The binder covers a mostly helical face of an iron-sulfur cluster assembly protein from Fervidibacillus, along with a neighboring loop. This surface mixes aromatic side chains with charged ones.

Target sequence: MKIIERCYEELKYVFDPELAVNIVDLGLIDHIDLTDDHSVTVTMNVLEHTKKDDIACLVKGVKYALRFVDGIEKVKVNIVSNPSWTPERMNEQMKKQLIG

Starting binder: NRRRISDGEAAEIAARLKEISRRGLSYKESQAEVTRLIEGARLDDASIINVIQQAKANGVSKMVVHHVVALLPESAVDALNQ

Predicted complex (target, then binder):
């Protein structure tokens, strides 16, 4: 399994604290970049109105989760607001559960 | 008044975390149980890290381990990644 695919699998254990849904299924992950120095940068959104403490918890969760992917020595997380998150970024099952 | 605990005490707390993970609790219920356990023990960061290591070795679910990680300051998590 490729390193980036392993990253997405591990990120399924990181949950948005408000919705209690993992950040991959929520569609919060924009992309993941791997560099030659065994560093990974995760670029992700947060839900609108996510509190600063909750953003910090998400960042900690991502950093911890990816330490278990062989070949990664350093993890950086970039929180972005562009493009903004929309419910359409969720998978269909999760969207039905949260929106109805 | 946060304290440093022994490896034996860390293993005991990890066993209690394993009991929580076996109960099949929802995300929020398990978060509440883990927070009560860890904050009630009043552990320093090094002791929480020891508990995390013991919990992983003892087969505690990843969700429960992540609840413990959320209670560390970001600087302690950064040190784990180095």

Binder helices 3 and 4 lie against the target's Y13, Y64 and F68, helix 2 reaches the loop bearing F15 and A20, and helix 5 meets K60, K63 and R67. All structures and outcomes here are computed predictions, with no binding measurements behind them. Each mutant is compared with the parent sequence, the best design up to that point.

## Position 62

What happens with K62E in binder helix 4? It is predicted to be tolerated, and the parent sequence stays. Glutamate gives up the lysine's salt bridge to target E10 but still touches target Y13, suggesting that this bridge is dispensable.

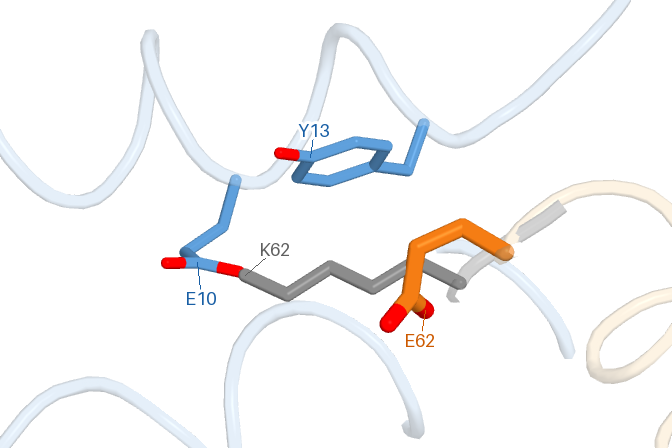
K62E near target E10 and Y13, with the old side chain gray, the new one orange and target residues blue. Dashes in these pictures mark polar contacts in a single prediction; the text counts only contacts that most of the models share.

## Positions 63 and 77

How do M63V in helix 4 and V77Q in helix 5 fare? The pair is predicted to be severely damaging, leaving no reliable binding arrangement. In the parent sequence, M63 grazes target F15 and V77 rests against target K60. Shortening one side chain or making the other polar could be responsible.

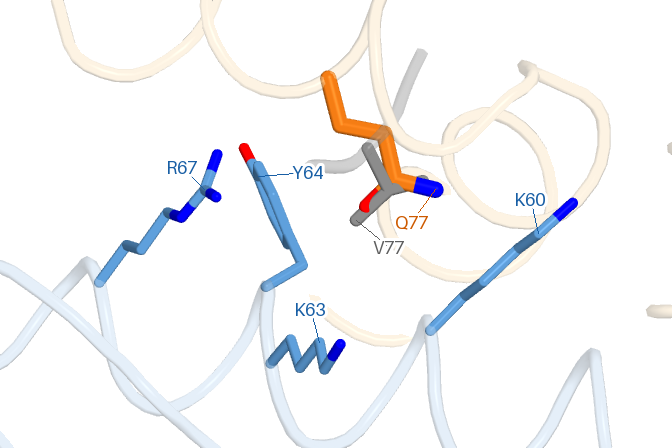
V77Q with target K60, K63, Y64 and R67.

## Position 28

Does K28R in helix 2 matter? The prediction is that it is tolerated, so it is not adopted. Lysine only brushes target P17 and E18, while arginine hydrogen-bonds to their backbone, to no evident benefit.

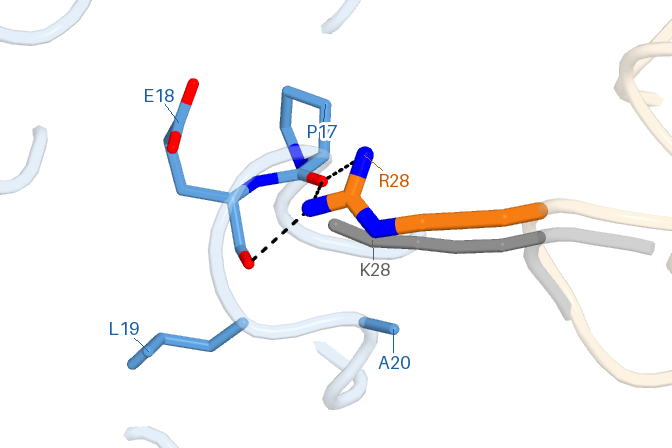
K28R beside target P17, E18, L19 and A20.

## Positions 53, 65 and 66

What comes of Q53E in helix 3 with V65T and H66F in helix 4? This mutant is predicted to be advantageous and becomes the parent sequence. Binder position 53 has no lasting contact either way, and 65 stays against target Y64. At 66, histidine touches target Y13, G61 and A65, whereas phenylalanine touches Y13, V14, Y64 and A65. A more hydrophobic ring plausibly suits this patch, though no single mutation can take the credit.

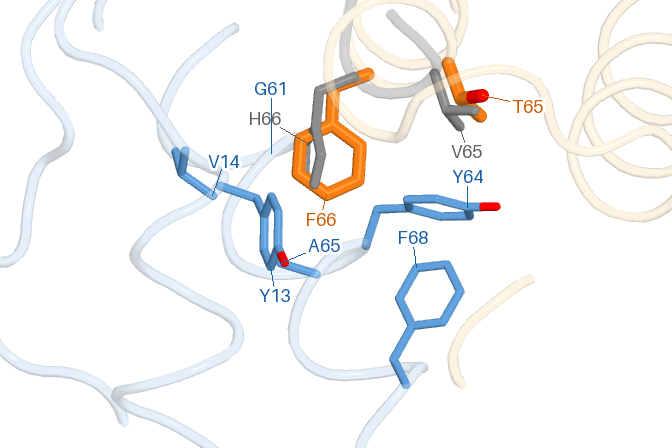
H66F and V65T among target Y13, V14, G61, Y64, A65 and F68.

## Positions 27 and 62

And Y27L in helix 2 with K62L? Together they are predicted to be damaging. Leucine at 27 keeps target P17 and A20 but loses F15, while leucine at 62 keeps target Y13 without the E10 bridge. Since K62E shed that bridge harmlessly, the missing ring is the likelier cause.

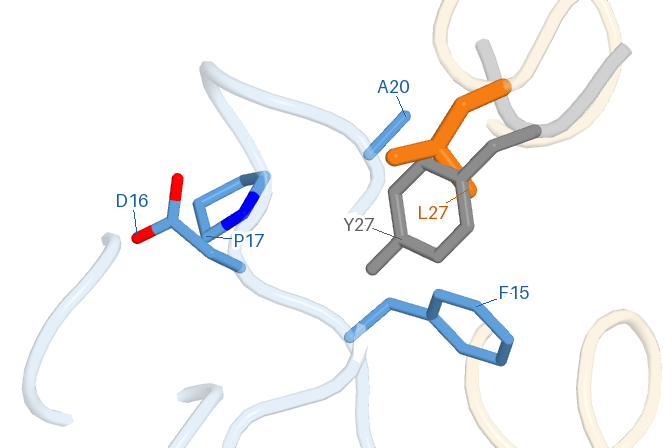
Y27L against target F15, D16, P17 and A20.

## Positions 66 and 74

What if F66M is combined with E74D in helix 5? The predicted effect is damaging. Methionine retains target Y64 and A65 but lets go of Y13 and V14. The shorter aspartate forms its salt bridge with target K60 instead of K63. Either change could contribute.

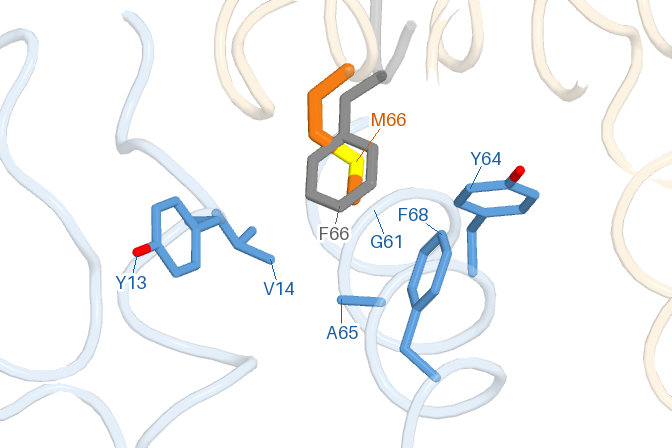
F66M with target Y13, V14, G61, Y64, A65 and F68.

## Position 74

What does E74D do alone? It is predicted to be severely damaging, and the complex cannot be placed with confidence. Glutamate lies along target K60 and pairs with K63, so its extra carbon may provide necessary reach. The contacts do not explain why adding F66M softens the loss.

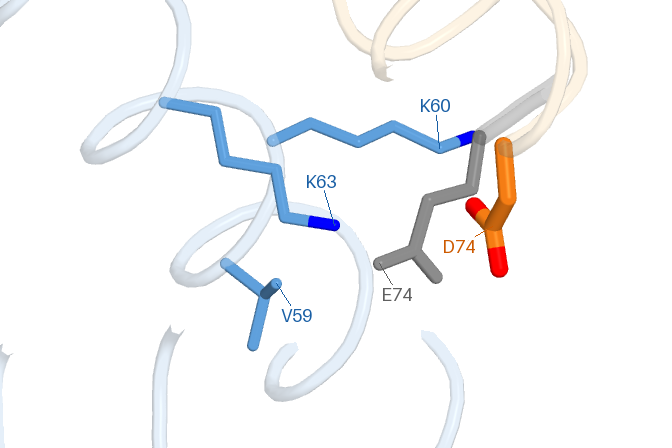
E74D near target V59, K60 and K63.

## Positions 28 and 62

How does the binder respond to K28Y with K62I? This combination is predicted to be damaging. Tyrosine, like the lysine before it, only skims target P17. Isoleucine touches target Y13 and F15 but cannot bridge to E10, and binder T65 leaves target Y64. With new contacts also appearing elsewhere, the cause is unclear.

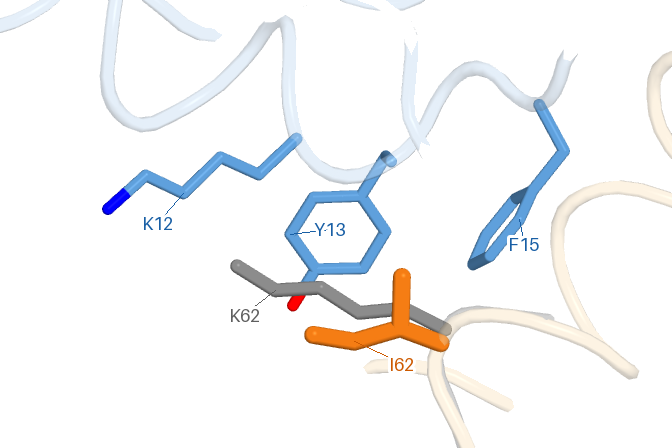
K62I with target K12, Y13 and F15, the old binder superimposed on the new pose.

## Position 78

What is the effect of D78E in helix 5? It is predicted to be highly damaging. Glutamate preserves the aspartate's salt bridge to target K63 and also leans against that lysine, so the contacts offer no explanation.

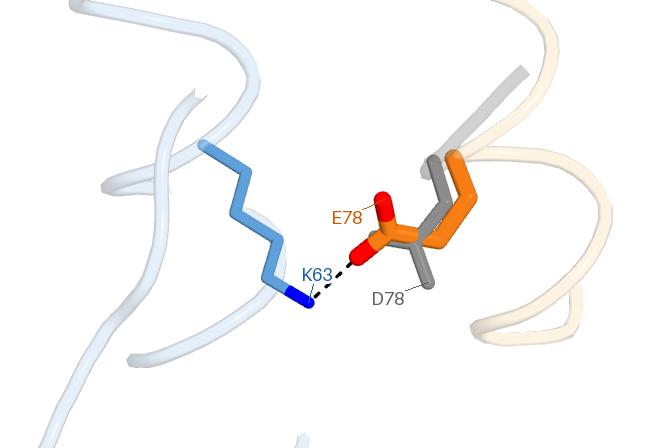
D78E beside target K63.

## Positions 66 and 74 again

What about F66V with E74D? The mutant is predicted to be severely damaging and yields no dependable pose. Valine is much smaller than the ring that spans target Y13, V14, Y64 and A65, but E74D alone does similar harm, so valine's share is unknown.

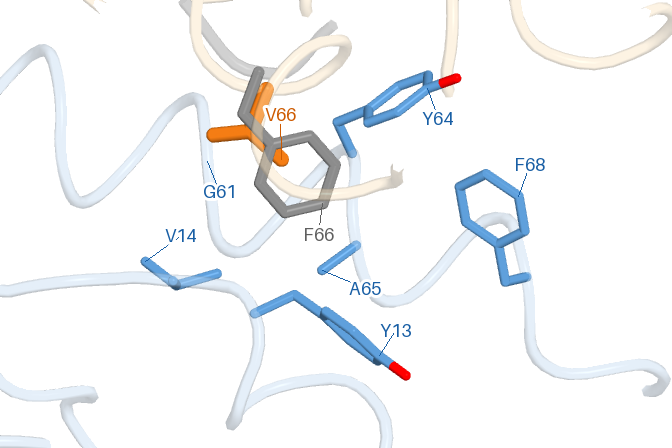
F66V with target Y13, V14, G61, Y64, A65 and F68.

## Positions 66 and 72

Where do F66L and L72H lead? They are predicted to be highly damaging, again without a trustworthy pose. In the parent sequence, L72 sits in the loop before helix 5 and makes a backbone hydrogen bond to target K60. Histidine might disturb that loop, or leucine might underfill the space at binder position 66.

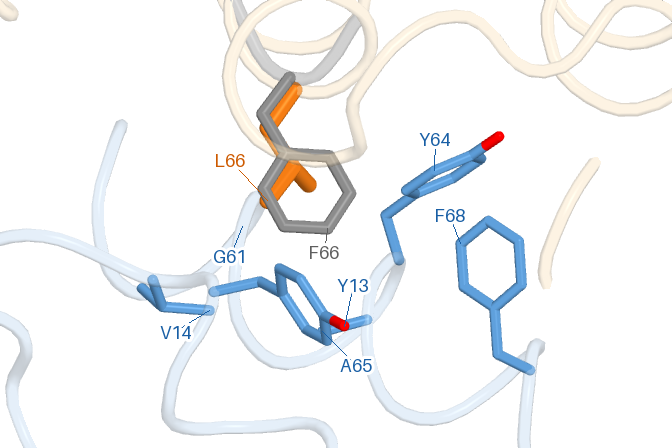
F66L with target Y13, V14, G61, Y64, A65 and F68.

## Positions 27 and 77

How do Y27F and V77I perform? They are predicted to be advantageous, and both are carried forward. Phenylalanine keeps the tyrosine's contacts with target F15, P17 and A20. Isoleucine extends from target K60 to K63 and Y64, so its added carbon may improve the fit, although the mutations are not tested separately. Meanwhile binder K62 trades target E10 for K12 and F15, and binder T65 moves from Y64 to Y13.

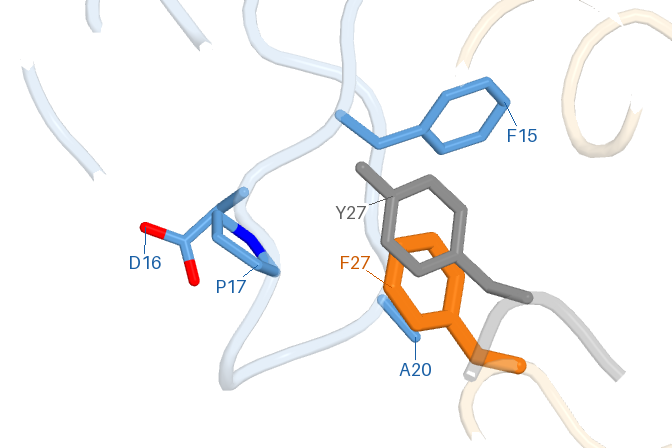
Y27F against target F15, D16, P17 and A20.

## Position 77

What follows from I77F? It is predicted to be severely damaging. The ring leaves target K60 and K63 to lie against Y64, R67 and F68, and the whole binder shifts. Binder L72 and E74 also lose hold of K60. Phenylalanine appears too bulky for the space isoleucine occupies.

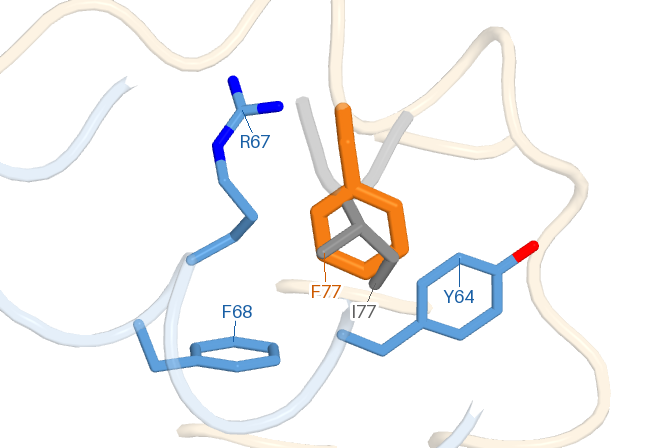
I77F with target Y64, R67 and F68, the old binder superimposed on the new pose.

## Position 27

What does F27I bring? A strongly damaging effect is predicted. Isoleucine keeps target F15 and A20 but misses P17. Like leucine earlier, it covers only part of the loop, which suggests that a broad aromatic ring suits this site.

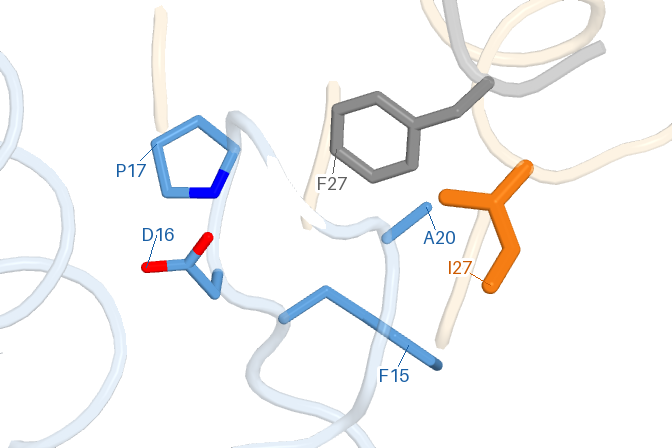
F27I against target F15, D16, P17 and A20.

## Positions 72 and 74

How does L72Y with E74Q turn out? The pair is predicted to be highly damaging. Tyrosine maintains the backbone hydrogen bond to target K60, but neutral glutamine loses both the K60 contact and the K63 salt bridge, merely grazing target A56. The lost charge is a plausible cause, though tyrosine may contribute.

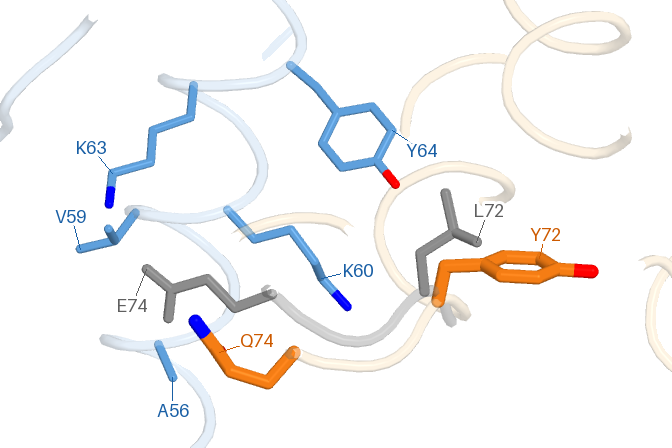
E74Q and L72Y with target A56, V59, K60, K63 and Y64.

## Positions 63 and 69

What results from M63L and V69W in helix 4? They are predicted to be severely damaging. Leucine touches target F15 as methionine does, and tryptophan adds target G61 to the valine's Y64 contact. However, binder F27 loses F15, and binder E74 and D78 lose their bridges to target K63. The large indole may wedge the surfaces apart.

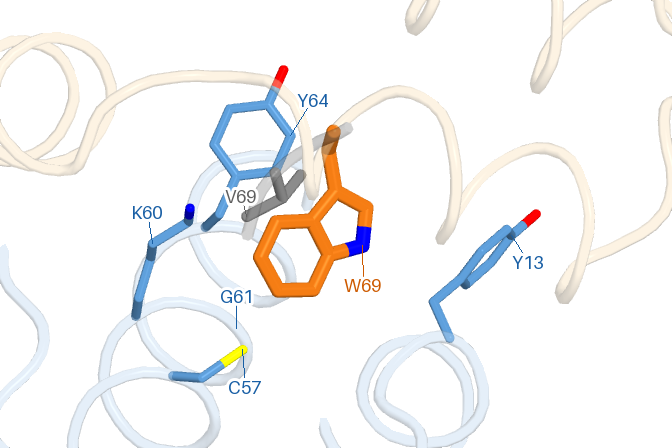
V69W with target Y13, C57, K60, G61 and Y64.

## Positions 53, 65 and 66 again

What happens with E53Q, T65P and F66H? The set is predicted to be highly damaging. In the current parent sequence, E53 hydrogen-bonds to target Y64, and glutamine loses this bond. Proline swaps target Y13 for Y64 and may distort helix 4. Histidine leaves target V14, F15 and C57 for Y13, G61, Y64 and A65. Any of these could matter.

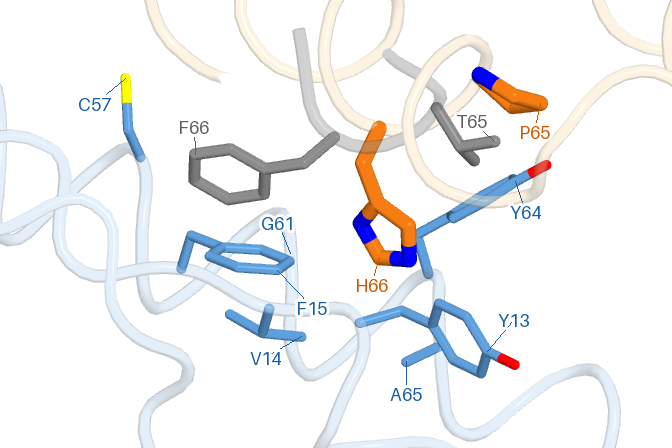
F66H and T65P with target Y13, V14, F15, C57, G61, Y64 and A65.

## Position 81

What does N81Q do in the binder's tail? It is predicted to be advantageous and is kept. Asparagine only brushes target R67, E73 and K74. Glutamine rests against target V75 and hydrogen-bonds to its backbone, so the longer amide probably anchors the tail to this strand.

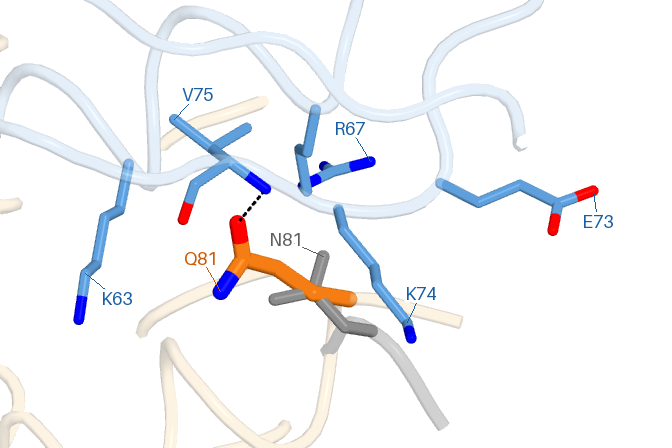
N81Q with target K63, R67, E73, K74 and V75.

## The resulting design

The best design carries Y27F, Q53E, V65T, H66F, V77I and N81Q. It is predicted to be far better than the starting binder, with a confidently modelled interface.

Final binder: NRRRISDGEAAEIAARLKEISRRGLSFKESQAEVTRLIEGARLDDASIINVIEQAKANGVSKMVTFHVVALLPESAIDALQQ

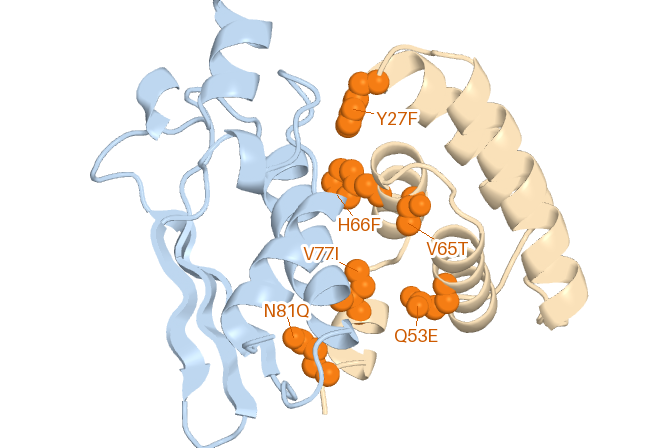
The final complex, with the target pale blue, the binder pale orange and side chains that differ from the start as orange spheres.

## What this target wants

The predictions favor a hydrophobic center with an aromatic ring at binder position 27, over target F15, P17 and A20, and phenylalanine at 66, against target Y13, V14, F15 and C57. Support for F66 comes only from combined mutations. Around target Y64, they favor moderately sized aliphatic side chains such as binder V69 and I77, with E53 supplying a hydrogen bond.

At the edges, they favor glutamate at binder position 74 and aspartate at 78, both paired with target K63, and glutamine at 81 to reach the backbone of target V75. Binder positions 28 and 62 accept arginine and glutamate, respectively, with no predicted gain.

The models argue against aliphatic replacements at binder position 27, bulky rings at 77 and probably 69, and exchanging aspartate and glutamate at 74 or 78. Even a mutation that keeps its charge and adds a contact can be predicted to be damaging.